Engineer: The target is the PH domain of rat active breakpoint cluster region-related protein.

Target sequence: QLVKDGFLVEMSESSRKLRHVFLFTDVLLCAKLKKTSAGKHQQYDCKWYIPLADLVFPSPEESEASPQVHPFPDHELEDMKVKISALKSEIQKEKANKGQSRAIERLKKKMFENEFLLLLNSPTIPFRIHNRNGKSYLFLLSSDYERSEWREAIQKLQK

Starting minibinder sequence: GKDYVEFKNPDGSITVRIRESPDKKELLVYISRLDSEEGDFEAEYFLLDYKADEEFQRKLEEVREYLKKNAPGLDVEEIMAAIRKKRKELLAEQ

Computed backbone of the complex, before any changes:
């Protein structure tokens, strides 16, 4: 039974990847969103999962340690937000003027690409988990509150 | 003024940026694959210690292999030349 889900940034060595993470009553599952042909159905490619019985949180020291690379200064991140807002406005103008469908779709593609770039690079709060029988995984979250909510949701199911 | 050198593939879904790391200790190569049509939402960061030649060359080869595999439509050798040029510039500022 699904308890919680969301988009998180998975950090592996030096890479950041947008993941859709699902918390079920017995398992934490990490997937990649795939777009299907014609955009009719969302598909997911499962990357890994951990049975909650095998999921272990690291020590507080390990939990807080994150060698963060900040490839974008704050002003570049803000410029992305401004560009997204400008693109949203332009899309509304094109719709109001009954603009070409292709032009609107091109603007939407550009807006979504900027939104995903922002989503990949804005989160900085580390959230580490271990599989007792295997690998450790690192997520980057947007706030301490979000990290606490994920940790508490998992811990409730592990009782 | 830009703080980076940038390359994009023809449809703009793949971007490479070459810059000094924010702490000014390393050379940073950032590669993003952001294509909603293909479902690619990834970024890769390479940090190269431009003062340590052996480690720099090892990491540089990792960048080459990553670009060959993941960045179709980009001139990989042009990018490699730009990384080496940036290294020379950073060493000259020492």
């Amino acid at each position: 039974q699904l308890v919680k889900d969301g988009f998180l940034v998975e950090m592996s060595e030096s890479s950041r990847k947008l993941r859709h993470v699902f918390l079920f009553t017995d398992v934490l599952l990490c997937a990649k969103l795939k777009k299907t042909s014609a955009g009719k159905h969302q598909q997911y490619d499962c990357k890994w999962y951990i049975p909650l019985a095998d999921l272990v949180f690291p020590s507080p020291e390990e939990s807080e340690a994150s060698p963060q690379v900040h490839p974008f200064p704050d002003h570049e991140l803000e410029d992305m937000k401004v560009k997204i807002s400008a693109l949203k406005s332009e899309i509304q103008k094109e719709k109001a003027n009954k603009g070409q469908s292709r032009a609107i779709e091109r603007l939407k593609k550009k807006m979504f690409e900027n939104e995903f770039l922002l989503l990949l690079n804005s989160p900085t709060i580390p959230f580490r988990i271990h599989n007792r029988n295997g690998k450790s995984y690192l997520f980057l979250l947007s706030s301490d509150y979000e990290r606490s909510e994920w940790r508490e949701a998992i811990q409730k199911l592990q009782k | 003024g830009k703080d980076y050198v940038e390359f994009k593939n023809p449809d703009g879904s793949i971007t490479v940026r070459i810059r000094e790391s924010p702490d000014k200790k390393e050379l940073l190569v950032y590669i993003s694959r952001l294509d909603s049509e293909e479902g690619d939402f990834e970024a890769e960061y390479f940090l190269l210690d431009y003062k340590a030649d052996e480690e720099f060359q090892r990491k540089l080869e990792e960048v080459r292999e990553y670009l060959k595999k993941n960045a179709p439509g980009l001139d990989v050798e042009e990018i490699m030349a730009a990384i080496r040029k940036k290294r020379k510039e950073l060493l000259a500022e020492q």

Analyst: All structures and binding effects discussed here are predicted rather than measured.

Engineer: How would binding shift if the binder took on glutamate 37 to serine and leucine 47 to lysine?

Analyst: It would likely weaken. In the parent sequence, meaning the best design so far, Leu47 rests against target Val69, while Glu37 only grazes target Lys35. The variant has no reliable bound model. Replacing a hydrophobic contact with a charge may be the cost, but the two mutations cannot be separated.

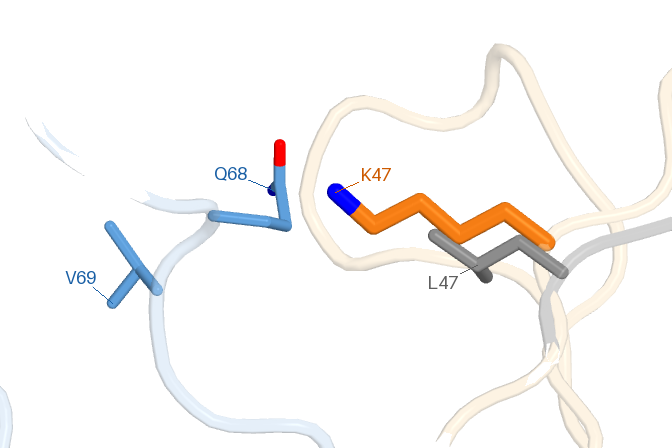
Binder leucine 47 to lysine near target Gln68 and Val69, with the old side chain gray, the new one orange and target residues blue. Each close-up shows one of several predicted models, with close polar atoms joined by dashes; only those that persist from model to model count as bonds in the text.

Engineer: My colleague thinks phenylalanine 41 to tyrosine makes binding poorer. Is that true?

Analyst: No, predicted binding is comparable. Either ring, on the binder's fourth strand, lies against target Leu18 and Phe116, and the backbone hydrogen bond to Leu18 persists. The added hydroxyl seems tolerated without helping, so Phe41 stays.

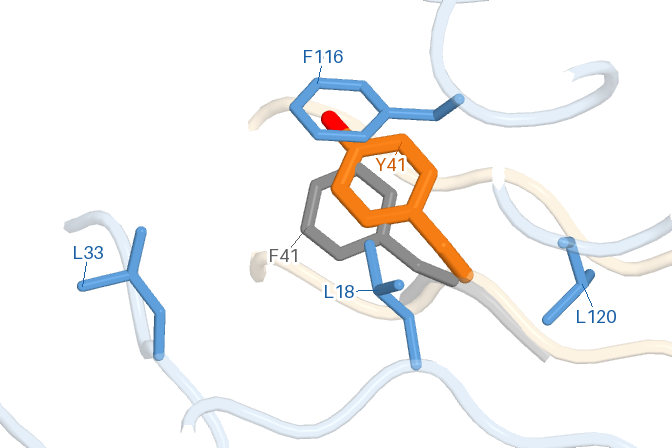
Binder phenylalanine 41 to tyrosine near target Leu18 and Phe116.

Engineer: Does leucine 34 to arginine, with glutamate 42 to glutamine, make this a weaker binder?

Analyst: Yes, it is predicted to be weaker. Binder Leu34 contacts target Phe116 and Leu117, while binder Glu42 lies along target Lys17 and forms a salt bridge with Lys32. The variant's placement is uncertain, but adding charge at a hydrophobic patch or removing it from an ion pair could each hurt.

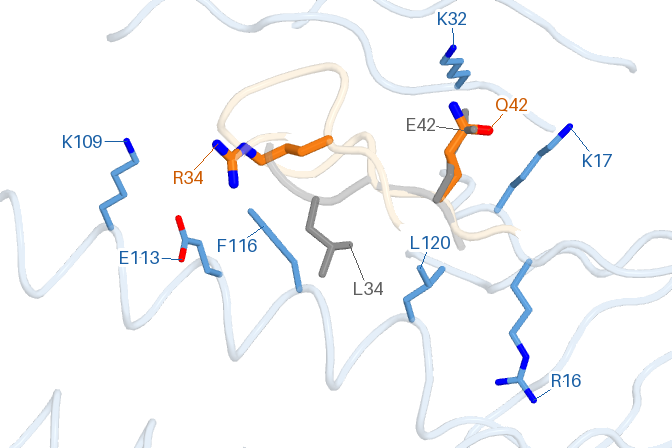
Binder leucine 34 to arginine and glutamate 42 to glutamine near target Lys17, Lys32 and Phe116.

Engineer: Does alanine 43 to glutamate weaken or strengthen the association?

Analyst: It weakens it in the predictions. Binder Ala43 pairs with target Arg16 through the backbone, as neighboring strands do. No dependable complex emerges with glutamate, so I can only infer that a longer, charged side chain fits this pairing poorly.

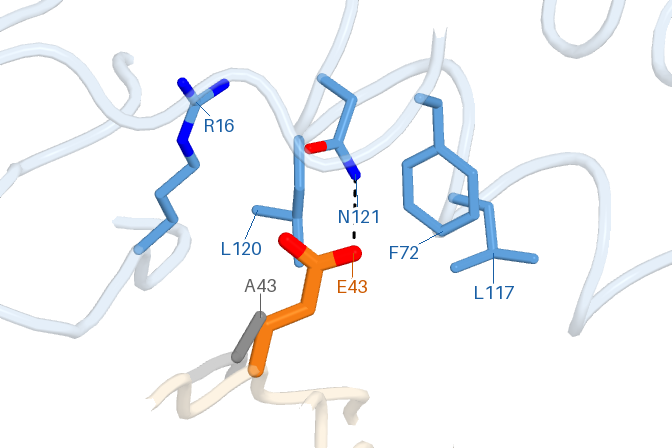
Binder alanine 43 to glutamate near target Arg16, Phe72 and Leu120.

Engineer: Is aspartate 35 to isoleucine an improvement over the parent sequence?

Analyst: No, it is a large predicted setback. Asp35, on the binder's third strand, has no lasting contact with the target, and the variant cannot be placed reliably. The contacts do not explain this loss.

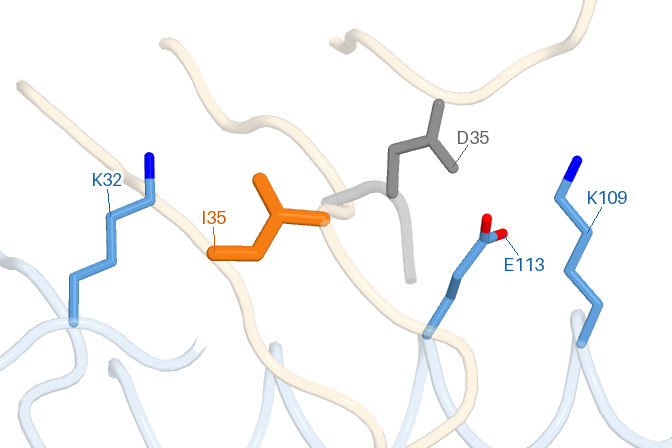
Binder aspartate 35 to isoleucine, overlaid on the parent's pose, near target Lys32, Lys109 and Glu113.

Engineer: Do arginine 17 to valine and tyrosine 30 to phenylalanine together disrupt association?

Analyst: Yes, the predicted disruption is severe. Binder Arg17 forms a salt bridge with target Glu76. Binder Tyr30 touches target Pro71, Phe72 and Leu117 and hydrogen bonds to Asn121. The mutations remove the charge and the hydroxyl behind those polar links. Either could matter, and the resulting geometry is unresolved.

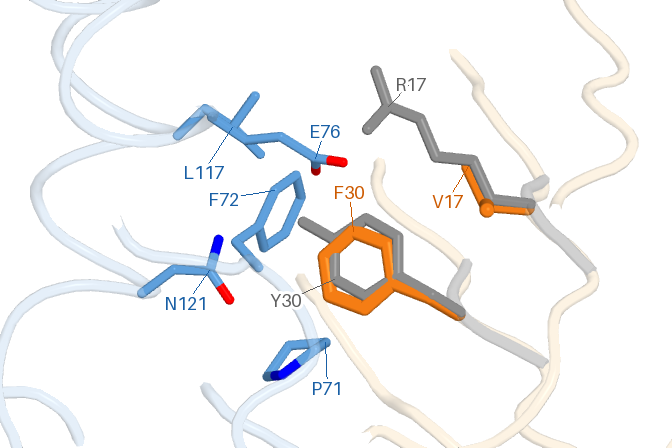
Binder arginine 17 to valine and tyrosine 30 to phenylalanine, overlaid on the parent's pose, near target Phe72, Glu76 and Asn121.

Engineer: How would binding shift with phenylalanine 41 to aspartate?

Analyst: It would probably weaken. There is no trustworthy model of this complex, but a short, charged side chain seems a poor substitute for a ring against the target's hydrophobic Leu18 and Phe116.

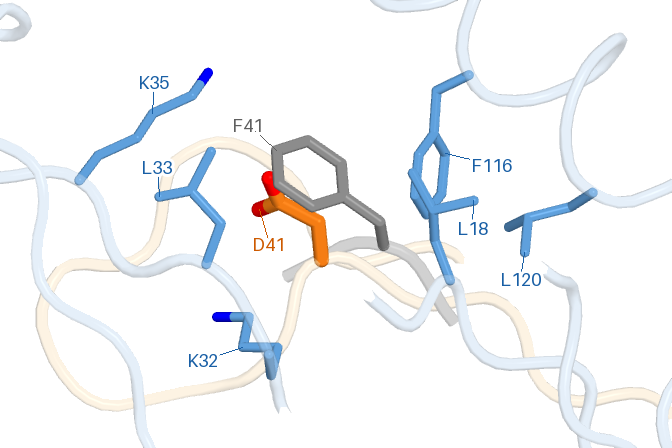
Binder phenylalanine 41 to aspartate near target Leu18 and Phe116.

Engineer: My colleague expects poorer binding from aspartate 35 to methionine plus alanine 43 to aspartate. Do you agree?

Analyst: Yes, computed binding is far poorer, with no clear bound arrangement. This step again replaces binder Asp35, which has no steady target partner, and again puts an acid where the binder's backbone meets target Arg16. Both resemble earlier losses, though their shares here are unknown.

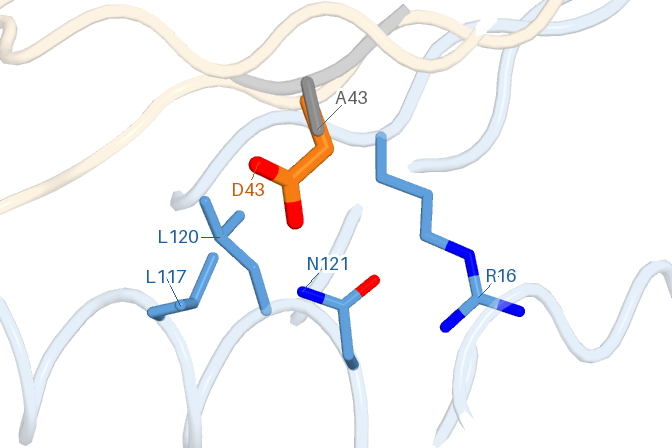
Binder alanine 43 to aspartate, overlaid on the parent's pose, near target Arg16 and Leu120.

Engineer: Does phenylalanine 41 to methionine make the binder weaker?

Analyst: No, expected binding is about unchanged. Methionine gives up the packing and backbone bond with target Leu18, but keeps Phe116 and reaches Leu117 and Leu120 on the same target helix. The new hydrophobic contacts may offset the lost ones. The parent sequence stays.

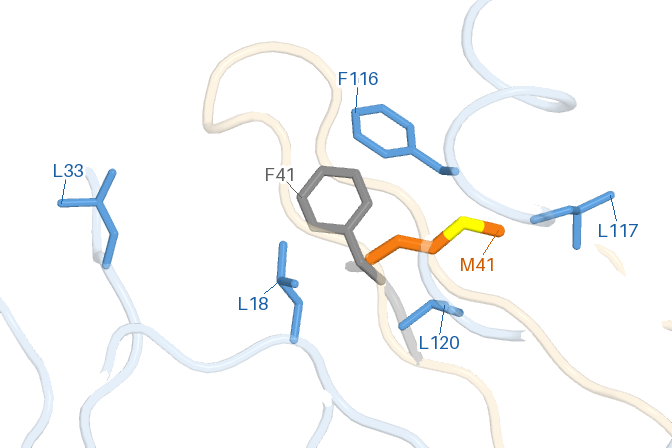
Binder phenylalanine 41 to methionine near target Leu18, Phe116, Leu117 and Leu120.

Engineer: Does glutamate 44 to leucine weaken or strengthen association?

Analyst: Neither, by prediction. Leucine still touches target Ser15 but loses the hydrogen bond to Ser14, and binder Leu47 leaves target Val69. Glutamate apparently offers little net benefit at this fourth-strand position.

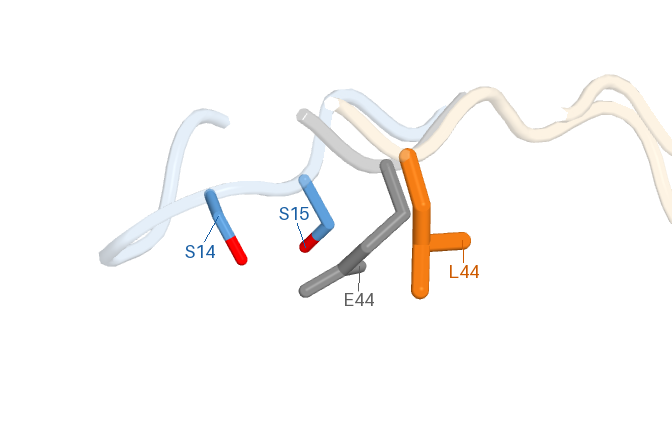
Binder glutamate 44 to leucine near target Ser14 and Ser15.

Engineer: Is glutamate 44 to lysine an improvement?

Analyst: Yes, a predicted improvement, and it enters the parent sequence. Like glutamate, lysine hydrogen bonds to target Ser14 and touches Ser15, while binder Leu47 again loses target Val69. Those contacts do not explain the gain. Since neutral leucine made little difference, positive charge may help, perhaps because target Glu13 is nearby.

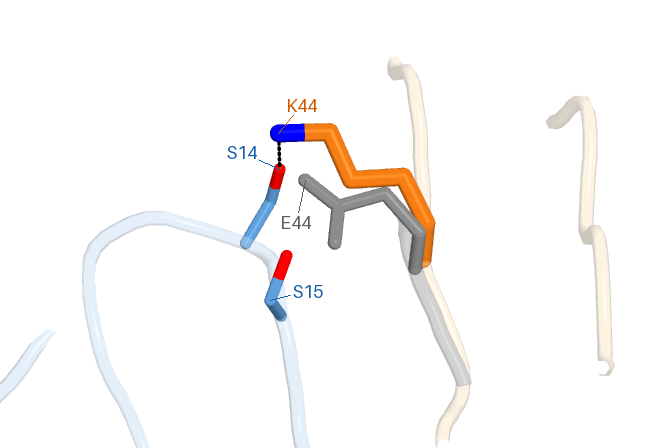
Binder glutamate 44 to lysine near target Ser14 and Ser15.

Engineer: Does glutamate 61 to lysine disrupt association?

Analyst: No, modelled association is essentially unaffected. Neither residue, in the binder's first helix, steadily touches the target. Elsewhere, binder Leu34 picks up target Phe116 and binder Leu47 regains target Val69, without evident benefit. The mutation is not kept.

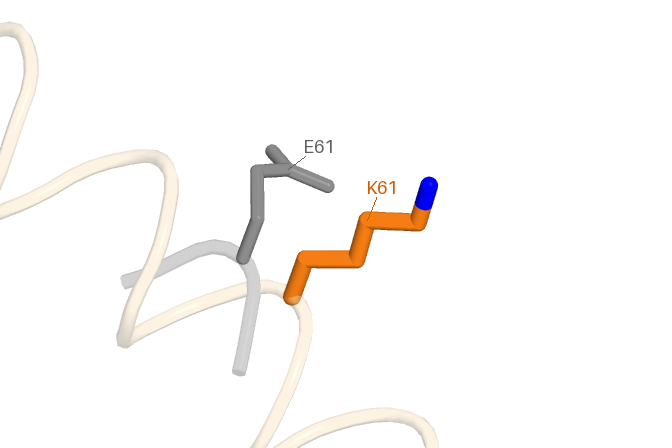
Binder glutamate 61 to lysine, with no target residue close enough to draw.

Engineer: How would binding shift with tyrosine 30 to asparagine and phenylalanine 41 to leucine?

Analyst: It is predicted to strengthen, and both mutations carry forward. Binder Asn30 retains the contact with target Phe72 and the hydrogen bond to Asn121, while binder Leu41 retains target Leu18 and Phe116. Binder Arg17 now touches target Phe72, binder Ser32 bonds to target Asn121, and binder Asp40 pairs with target Lys17. Smaller side chains may let their neighbors approach, but neither mutation can take the credit alone.

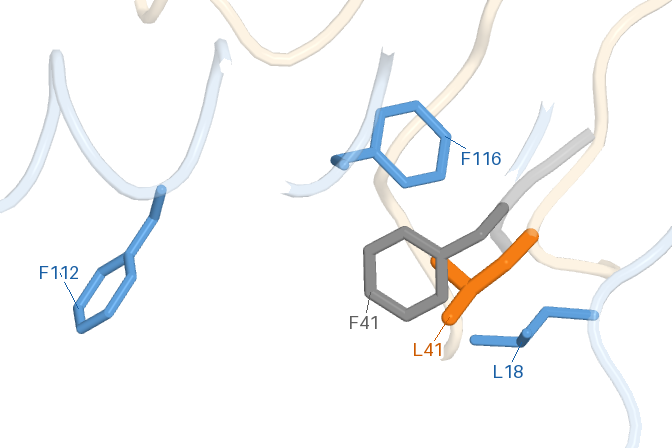
Binder phenylalanine 41 to leucine near target Leu18, Phe112 and Phe116.

Engineer: Is my colleague correct that serine 36 to tyrosine binds more poorly than this parent sequence?

Analyst: No, it is predicted to bind far more strongly, and it is kept. Ser36, in a binder loop, has no stable target partner. Tyrosine settles against target Phe116 and makes a backbone hydrogen bond with Lys35. Binder Glu38 and Lys44 gain hydrogen bonds to target Lys32 and Glu13, respectively, although binder Asp40 loses salt bridges to target Lys17 and Arg19. The ring plausibly anchors the loop.

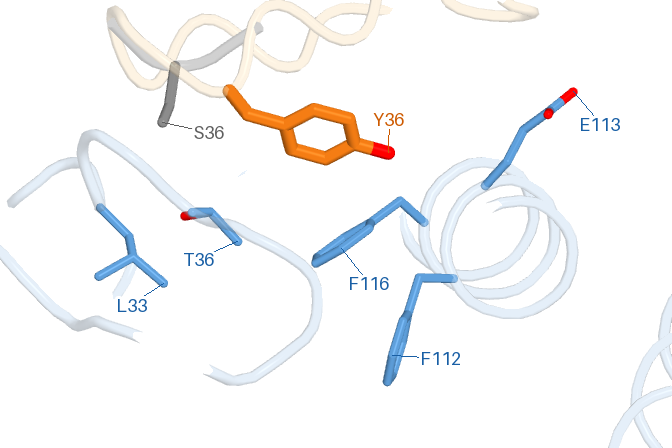
Binder serine 36 to tyrosine near target Leu33, Phe112 and Phe116.

Engineer: Does glycine 39 to tyrosine, with lysine 44 to histidine, make a weaker binder?

Analyst: Yes, much weaker in the predictions. Tyr39 packs against target Leu33, which glycine only brushes, and His44 trades the bond to target Glu13's backbone for contact with Ser14. Despite some new contacts elsewhere, binder Tyr36 and Glu38 lose their hydrogen bonds to target Lys35 and Lys32. The loop may need glycine's flexibility, the lost positive charge may matter, or both.

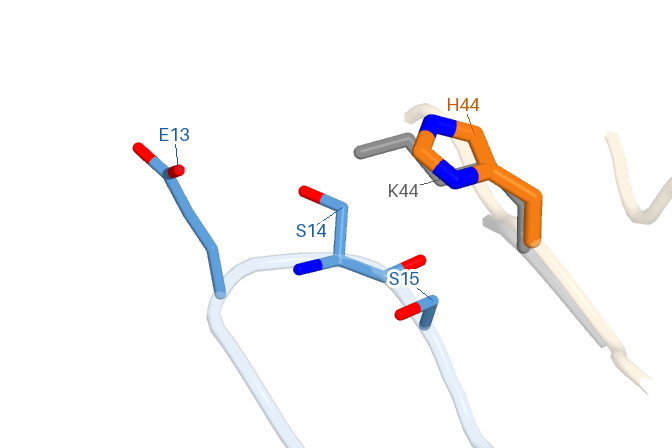
Binder lysine 44 to histidine near target Glu13, Ser14 and Ser15.

Engineer: Do leucine 41 to tyrosine and alanine 43 to leucine weaken or strengthen association?

Analyst: They greatly weaken the modelled association. Tyr41 keeps leucine's contacts, and Leu43 reaches target Pro71, Phe72 and Leu120, but binder Asn30 and Ser32 lose their hydrogen bonds to target Asn121. Bulk at position 43 may wedge that region apart. Tyrosine at 41 was tolerated earlier, though in another background, so this step cannot settle the blame.

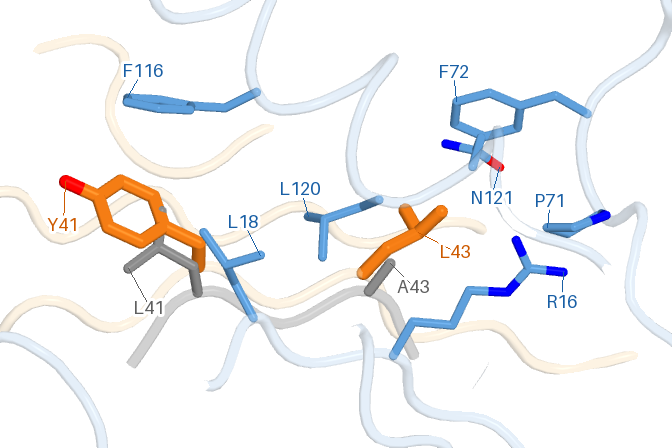
Binder leucine 41 to tyrosine and alanine 43 to leucine near target Leu18, Phe72, Phe116 and Asn121.

Engineer: Is asparagine 30 to tryptophan, with aspartate 40 to glutamine, an improvement?

Analyst: No, predicted binding falls sharply. Trp30 covers target Pro71, Phe72 and Asn121, but the hydrogen bonds to Asn121 from binder positions 30 and 32 disappear. Gln40 also loses aspartate's salt bridge to target Lys32. Extra packing apparently cannot replace those polar links, though neither mutation is isolated.

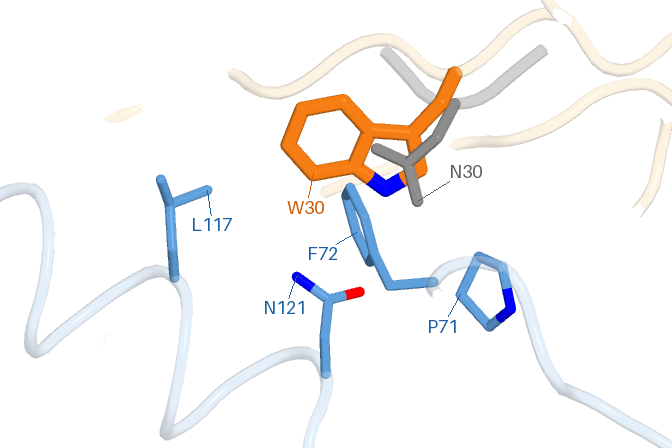
Binder asparagine 30 to tryptophan near target Pro71, Phe72, Leu117 and Asn121.

Engineer: Which design comes out best overall?

Analyst: The one combining tyrosine 30 to asparagine, serine 36 to tyrosine, phenylalanine 41 to leucine and glutamate 44 to lysine. Its predicted binding is far better than the start's, and its interface is modelled with confidence.

Final sequence: GKDYVEFKNPDGSITVRIRESPDKKELLVNISRLDYEEGDLEAKYFLLDYKADEEFQRKLEEVREYLKKNAPGLDVEEIMAAIRKKRKELLAEQ

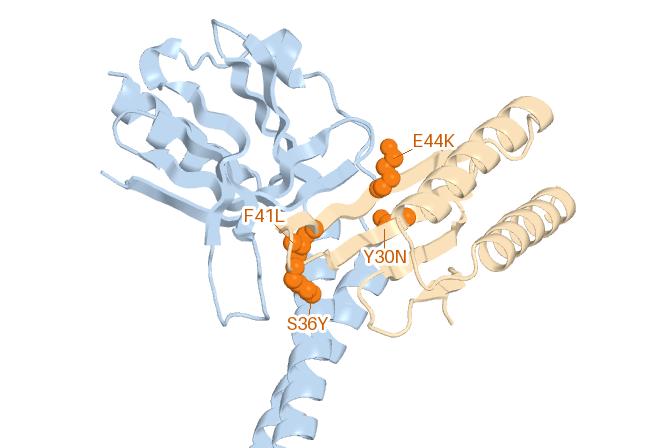
The final complex, with the target pale blue, the binder pale orange and side chains that differ from the start as orange spheres.

Engineer: What does this target want from a binder?

Analyst: The predictions favor a strand whose backbone, at binder positions 41, 43 and 45, pairs with target Leu18, Arg16 and Ser14. Along it they prefer a hydrophobic side chain at 41, small alanine at 43 and lysine at 44. Binder Leu34, Tyr36 and Leu41 gather around target Phe116, with the aromatic at 36 giving the clearest gain.

They also favor specific polar partners: binder Asn30 and Ser32 for target Asn121, binder Arg17 and Arg19 for target Glu76, and binder Asp40 for target Lys32.

They disfavor acids at binder positions 41 and 43, and hydrophobic replacements for Asp35, despite its lack of steady contacts. On the less direct evidence of paired mutations, they also argue against tryptophan at 30, tyrosine at 39 and leucine at 43, where added packing comes with lost hydrogen bonds.